Client: The site on this YARHG domain-containing protein from an unclassified Clostridium is mostly polar, with acidic and basic side chains crowded together on helices and loops. How does a binder compete with water for such a surface?

Target: MIFGLLYHQKSSDTYLSKEQIQSLNNYQLGIARNEIYARHGYIFKVEQFRKYFESQSWYVPKYSNQSSISLNSIEEYNIKLIKDEEDRRGIQW

Starting minibinder, 73 residues: MPLYVTAKEIREIVREAGGDKKKAVRGLQRAVRRAARRGGISKETAERYARRLKEAESMSDEEMLDLAFNVIL

Here is the predicted structure of the unmutated complex.
């Protein structure tokens, strides 16, 4: 449900709400934030995320460095919102 | 002055350090601690970021940028 919304580019063109983010479990939260980077072709160093996104038919690996990726303002907002919740929960990847 | 550390600020800090790894790390640590003082992140989060950023002292500038982006953003 929420996972599918994020997966279908919602996080790149629609502002997420705090309520939507808070309904996600820790794994879903990490996937949601990292999907934004994966849509830009980020190649993950964390094995859990690398394996997940490599299994996705839409994923096209392009960049080894996160700093090579330019995000739009909606993506920046959504990443920050999710990152804040990860930090609040104390999640370390 | 933003509440949070931005990608632009990270790039500027590393660039202005001019290859001095310790200067770059100190700049990044100051930035995350400033974000905590302004309420953008918790003090605990800022110190967690600062510990991770210390690892960048032994990295190339490209690797340092990537670490800073992964840790902060």
């Amino acid at each position: 449900m929420i996972f599918g919304l994020l997966y279908h580019q919602k996080s790149s063109d629609t502002y997420l709400s705090k309520e939507q983010i808070q309904s996600l479990n820790n794994y879903q939260l990490g996937i949601a934030r990292n999907e934004i980077y994966a849509r830009h072709g980020y190649i993950f160093k964390v094995e859990q995320f690398r394996k997940y996104f490599e299994s996705q038919s839409w994923y096209v690996p392009k960049y080894s460095n996160q700093s090579s990726i330019s995000l739009n303002s909606i993506e920046e907002y959504n990443i920050k919102l999710i990152k804040d919740e990860e930090d609040r929960r104390g999640i370390q990847w | 002055m933003p509440l949070y550390v931005t990608a632009k600020e990270i790039r500027e800090i590393v660039r202005e350090a001019g290859g001095d790894k310790k200067k770059a790390v100190r700049g990044l640590q100051r930035a995350v601690r400033r974000a905590a003082r302004r309420g953008g992140i918790s003090k605990e989060t800022a110190e967690r970021y600062a510990r991770r950023l210390k690892e960048a002292e032994s990295m190339s500038d490209e690797e340092m940028l990537d670490l800073a982006f992964n840790v902060i953003l």

Consultant: In general, polar groups need well-placed partners to repay the water they shed. All the structures and binding outcomes we discuss are computed, not measured. Each design modifies the incumbent, the best so far, and is judged against it. Changes are always to the binder.

Client: Take Arg48 to Asn in helix 3. The arginine forms a salt bridge with target Asp87 and rests against Gln92. Would predicted binding be worse or better?

Consultant: Better, and this becomes the incumbent. Asn48 only grazes target Gln92, so the contacts don't explain the gain, though the salt bridge appears dispensable.

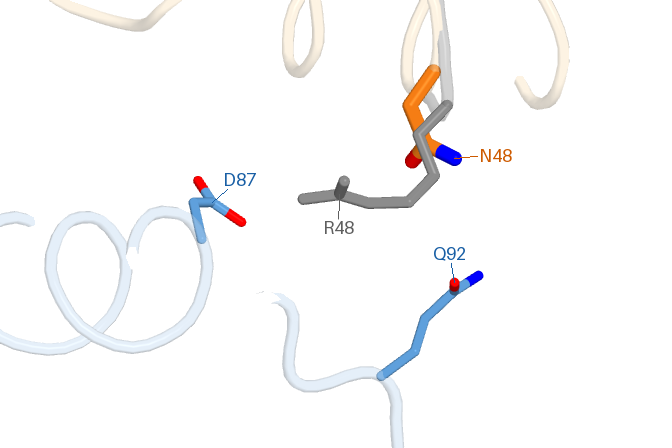
Arg48 to Asn near target Asp87 and Gln92, with the old side chain gray, the new one orange and target residues blue. Throughout, dashed lines are the polar contacts of just the one model drawn; the text goes by what most predictions agree on, which may be fewer bonds.

Client: Now Val5 to Leu with Leu73 to Asp. Val5 brushes target Lys80. The terminal Leu73 leans on that lysine and hydrogen-bonds through its backbone to target Arg33 and Tyr37. Is modelled binding preserved, improved or reduced?

Consultant: Greatly reduced, with no reliable pose. Replacing a greasy side chain with a charge may be costly here, but Leu5 could share the blame.

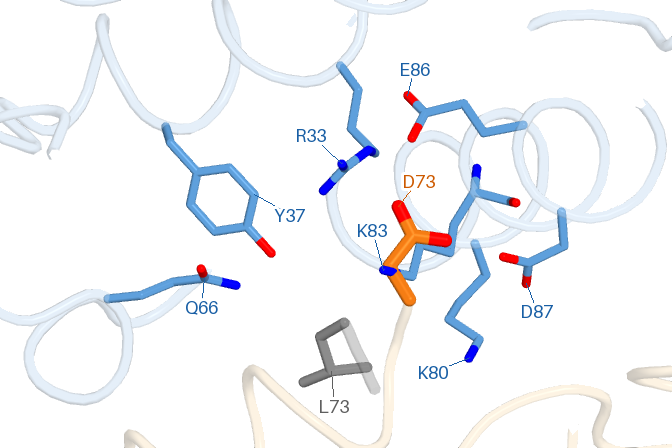
Leu73 to Asp, overlaid on the earlier pose, near target Arg33, Tyr37 and Lys80.

Client: Asn70 in helix 4 lightly touches target Tyr42, Lys45, Gln66 and Lys83. Does Asn70 to His cost any predicted binding?

Consultant: Yes, binding is lost. His70 skims target Gln66, Lys83 and Trp93. Binder Glu62 gains packing on target Asn65, but Leu65 and Asp66 lose contacts with target Ser67. The ring may nudge the helix.

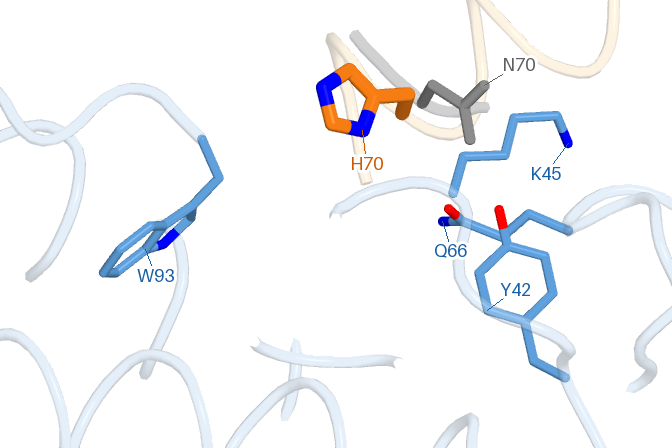
Asn70 to His near target Tyr42, Lys45, Gln66 and Trp93.

Client: Suppose Asn70 to His comes with Lys43 to Glu, in helix 3, where the lysine has no lasting target contact. Worse or better in the model?

Consultant: Far worse, and the binder finds no dependable placement. Histidine alone does less harm, so Glu43 seems to add to it, perhaps by bringing negative charge toward target Asp84 and Asp87.

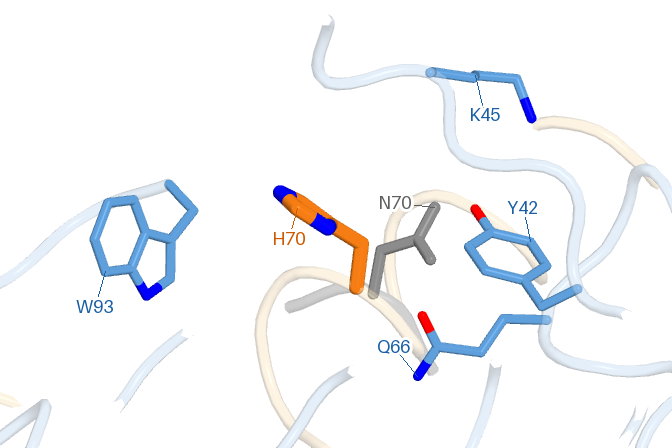
Asn70 to His near target Tyr42, Lys45, Gln66 and Trp93.

Client: Consider Asn48 to Lys with Asp66 to Glu. Asn48 grazes target Gln92. Asp66, in helix 4, pairs with target Lys45, lies against Asn65 and hydrogen-bonds to the backbone of Gln66 and Ser67. What happens to predicted binding?

Consultant: It improves greatly, and both changes carry forward. Lys48 forms a salt bridge with target Asp87. Glu66 gives up target Lys45 but keeps the backbone bonds, adding packing on Gln66 and a hydrogen bond to Ser67. Binder Glu62 loses its bond to target Asn65. Glutamate's extra reach plausibly suits this loop, though neither change can claim the gain alone.

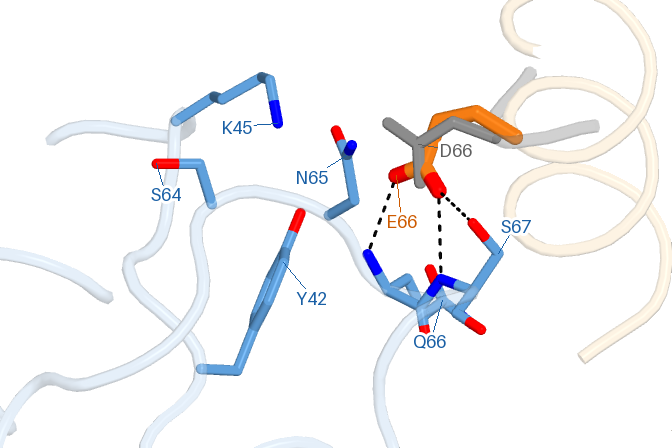
Asp66 to Glu near target Lys45, Asn65, Gln66 and Ser67.

Client: Thr45 in helix 3 rests on target Asp87, and Glu66 makes those loop contacts. Is there a predicted cost to Thr45 to Ser with Glu66 to Ser?

Consultant: Yes, a heavy one, with no trustworthy pose. Both side chains shrink, so lost packing, lost reach or both may be responsible.

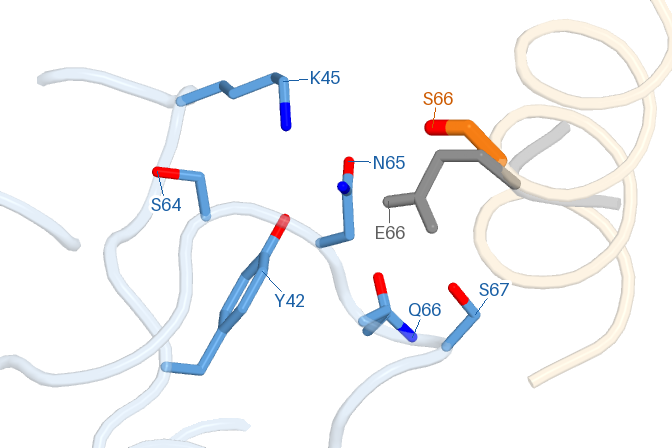
Glu66 to Ser near target Asn65, Gln66 and Ser67.

Client: What about Glu66 to Asn with Phe69 to Gln? Both old residues hydrogen-bond to target Gln66, Phe69 through its backbone, and Phe69 also lies against Gln66 and Ser67. Would the prediction be worse or better?

Consultant: Far worse, and no convincing complex emerges. Removing a carboxylate and an aromatic ring together probably loosens the hold on that target stretch.

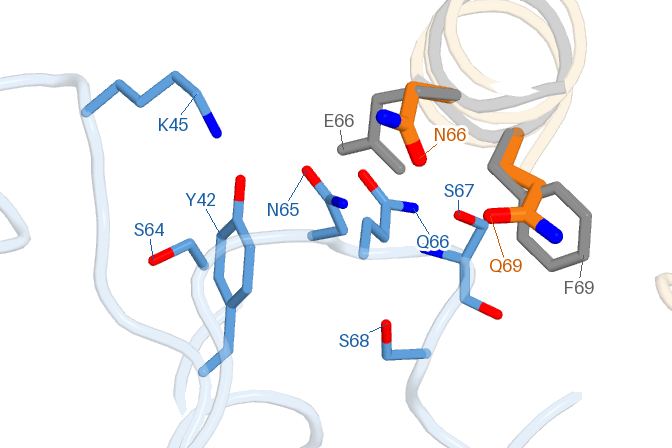
Glu66 to Asn and Phe69 to Gln, overlaid on the earlier pose, near target Asn65, Gln66 and Ser67.

Client: In this incumbent, Asn70 just brushes target Tyr42, Gln66 and Lys83. Does Asn70 to His preserve, improve or reduce computed binding here?

Consultant: It reduces it. His70 makes only glancing contact with target Gln66 and Lys83. The contacts reveal no clear cause, but the extra bulk seems to buy nothing.

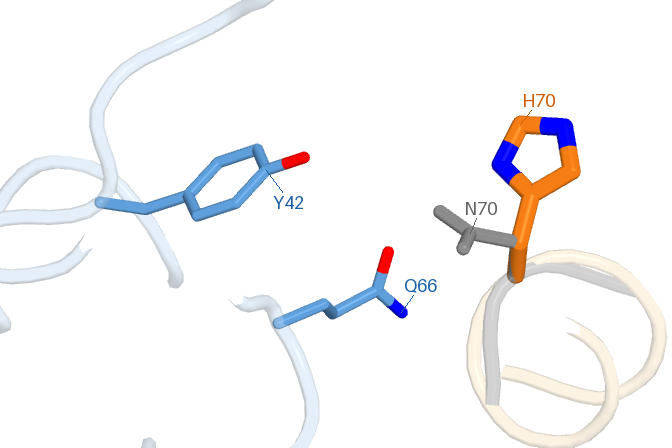
Asn70 to His near target Tyr42 and Gln66.

Client: Tyr49 in helix 3 packs against target Lys83 and Asp87 and hydrogen-bonds to Asp87. Does Tyr49 to Arg cost anything in the model?

Consultant: Yes, a great deal, and the pose becomes uncertain. Arginine could pair with aspartate, but it lacks tyrosine's shape and may be repelled by target Lys80 and Lys83.

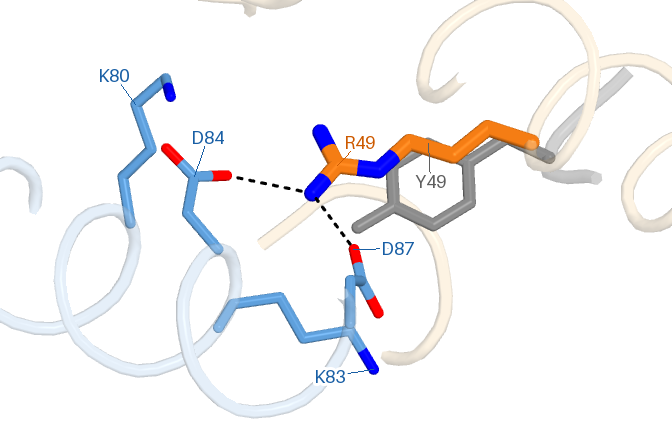
Tyr49 to Arg near target Lys80, Lys83, Asp84 and Asp87.

Client: Then Tyr49 to Phe with Phe69 to Arg, altering the rings that lie against target Asp87 and Ser67, respectively. Is expected binding worse or better?

Consultant: Far worse, without a credible pose. A hydroxyl goes from one contact and a ring from the other, and this design cannot separate their effects.

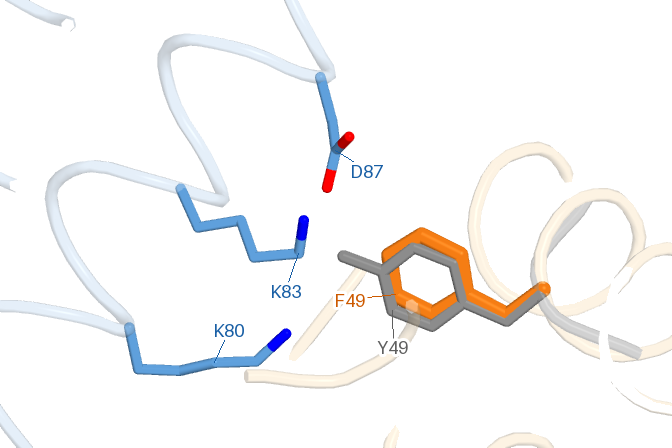
Tyr49 to Phe, overlaid on the earlier pose, near target Lys80, Lys83 and Asp87.

Client: And Tyr49 to Phe alone, at the contact with target Lys83 and Asp87? Is predicted binding preserved, improved or reduced?

Consultant: Sharply reduced, again with no reliable placement. Only the hydroxyl is missing, which suggests its bond to target Asp87 matters. This change also suffices for the previous loss, leaving Arg69 unjudged.

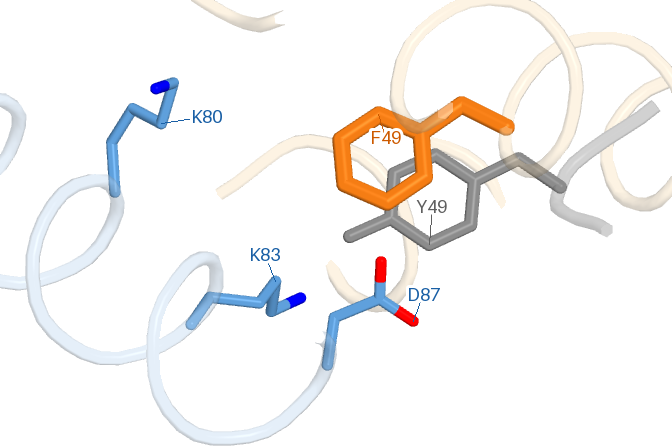
Tyr49 to Phe near target Lys80, Lys83 and Asp87.

Client: Thr45 rests on target Asp87, and Leu73 bonds through its backbone to target Arg33 and Tyr37. Do we lose predicted binding with Thr45 to Ile and Leu73 to Phe?

Consultant: No, we gain a great deal, and this is the new incumbent. Ile45 still rests on target Asp87. Phe73 keeps the backbone bonds and adds packing against target Glu76 and Ile79. Binder Tyr4 gains contact with target Glu76, and Asn70 a backbone bond to Lys83. Meanwhile, Lys48 loses its salt bridge, and Tyr49 and Leu65 lose some packing. Better nonpolar coverage is a plausible reason, though the changes arrive together.

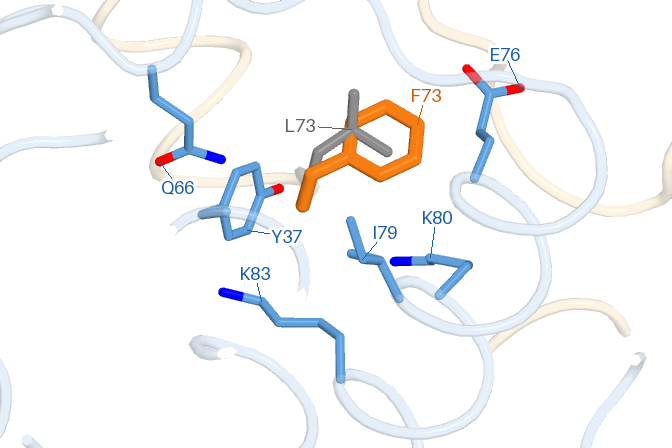
Leu73 to Phe near target Tyr37, Glu76, Ile79 and Lys80.

Client: Ile72, ending helix 4, hydrogen-bonds through its backbone to target Lys80. Would Ile72 to Ala model worse or better?

Consultant: Far worse, with no dependable pose. Alanine could make the same bond, so the contacts don't explain it. Perhaps the larger side chain holds the binder's end in position.

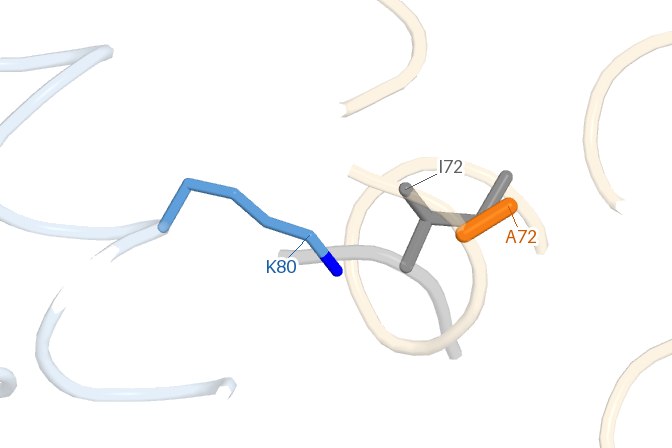
Ile72 to Ala, overlaid on the earlier pose, near target Lys80.

Client: Tyr49 now hydrogen-bonds to target Lys80 as well as Asp87, and Glu66 still contacts target Asn65, Gln66 and Ser67. How does predicted binding respond to Tyr49 to Leu with Glu66 to Asp?

Consultant: It falls steeply, and no convincing complex forms. Leucine's side chain cannot make those bonds, which fits the earlier losses at 49, but the shorter acid may contribute.

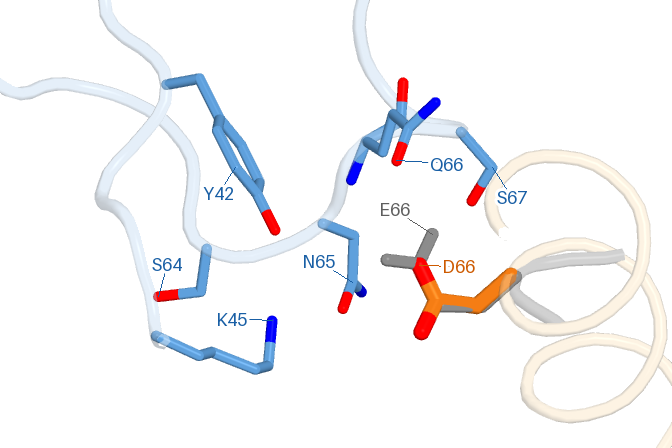
Glu66 to Asp, overlaid on the earlier pose, near target Asn65, Gln66 and Ser67.

Client: Tyr4, in the opening loop, hydrogen-bonds to target Glu76 and packs against Glu76, Tyr77 and Lys80. Phe73 covers target Glu76 and Ile79. Is there a modelled cost to Tyr4 to Glu with Phe73 to Met?

Consultant: Yes, a large one. Glu4 retains only the target Lys80 contact and sits near the like-charged Asp84. Met73 keeps the backbone bonds and touches target Glu76 and Lys80, but leaves Ile79. Binder Leu65 regains target Ser67, while Tyr49 loses its bond to Lys80 and Asn70 its bond to Lys83. Repulsion and thinner packing may both count.

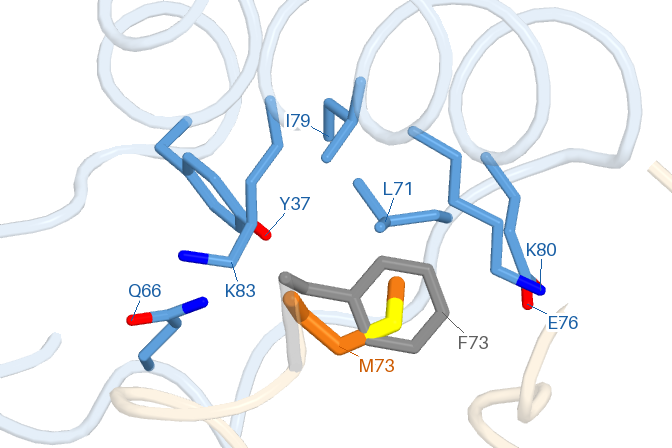
Phe73 to Met near target Glu76, Ile79 and Lys80.

Client: Take Phe73 to His alone, at that contact with target Glu76 and Ile79. Worse or better, as predicted?

Consultant: Far worse, and the placement becomes unreliable. A smaller, polar ring is probably a poor partner for the target's isoleucine.

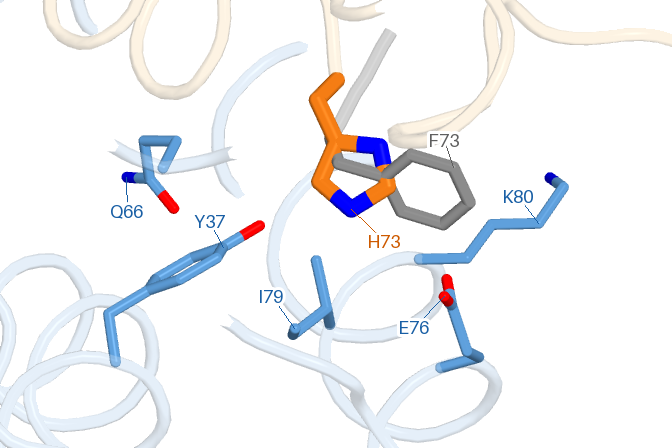
Phe73 to His near target Tyr37, Glu76 and Ile79.

Client: Consider Glu66 to Asp with Phe73 to Leu, restoring the starting residues where the binder meets target Ser67 and Ile79. Is computed binding preserved, improved or reduced?

Consultant: Reduced. Both keep the bonds involving backbone, but Asp66 loses the packing on target Gln66 and the additional Ser67 bond, and Leu73 leaves target Glu76 and Ile79. Binder Tyr49 and Leu65 regain packing on target Lys83 and Ser67. The smaller pair seems workable but less complete.

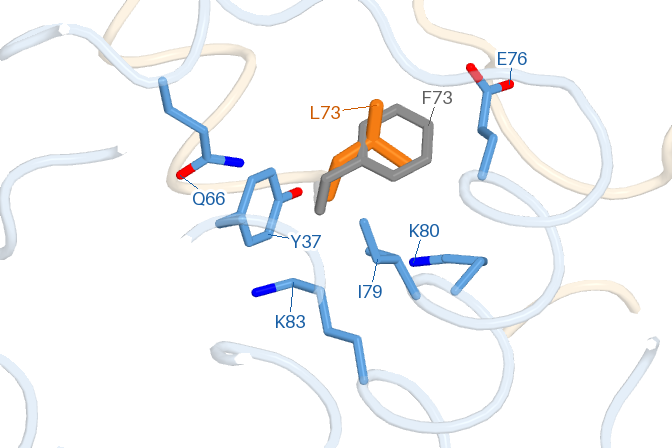
Phe73 to Leu near target Tyr37, Glu76 and Ile79.

Client: Arg11 in helix 1 hydrogen-bonds to the backbone of target Ser67, and Tyr49 to target Lys80 and Asp87. Do Arg11 to Lys and Tyr49 to Glu cost predicted binding?

Consultant: Yes, severely, leaving no credible pose. Glu49 would put an acid beside target Asp87, a likely penalty, though Lys11 may also matter.

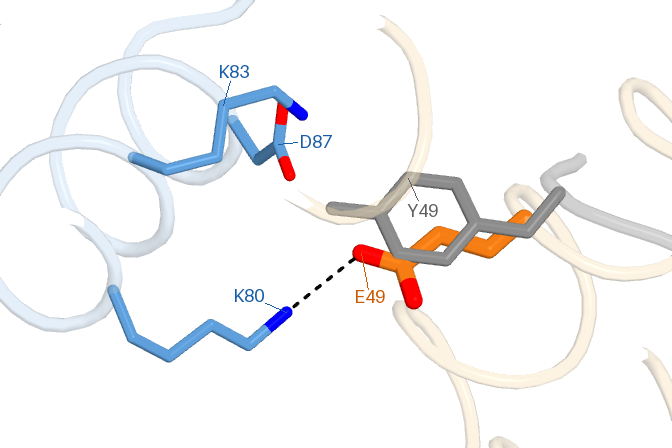
Tyr49 to Glu near target Lys80, Lys83 and Asp87.

Client: Which design is best overall?

Consultant: The one carrying Thr45 to Ile, Arg48 to Lys, Asp66 to Glu and Leu73 to Phe. It is predicted to bind far better than the start, with a confidently modelled interface.

Final sequence: MPLYVTAKEIREIVREAGGDKKKAVRGLQRAVRRAARRGGISKEIAEKYARRLKEAESMSDEEMLELAFNVIF

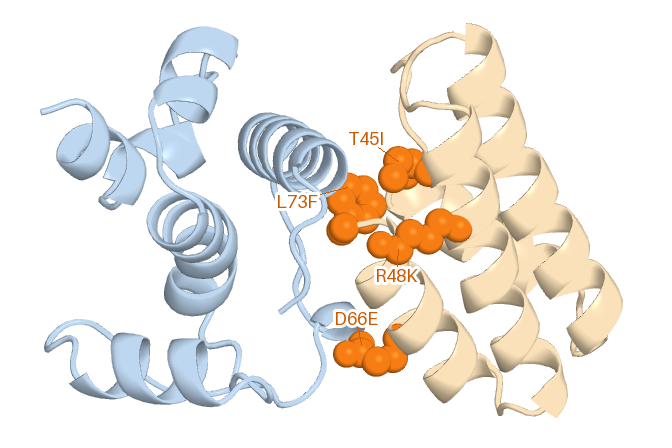
The final complex, with the target pale blue, the binder pale orange and side chains that differ from the start as orange spheres.

Client: So what does this target want?

Consultant: The predictions favor tyrosine at binder position 49, bonding to target Lys80 and Asp87, and a large nonpolar ring at 73, covering target Glu76 and Ile79. Binder residues 69 through 73 supply backbone hydrogen bonds, with Ile72 possibly bracing them. Glutamate at 66 appears to suit target Asn65, Gln66 and Ser67. Tyr4, Arg11, Ile45 and Phe69 also make contacts, although their individual worth is not isolated, and a salt bridge from 48 seems optional.

The predictions argue against removing the hydroxyl at 49, trimming 72 to alanine, placing histidine at 70, or putting a polar side chain at 73. More tentatively, they disfavor new acids near target Asp84 and Asp87.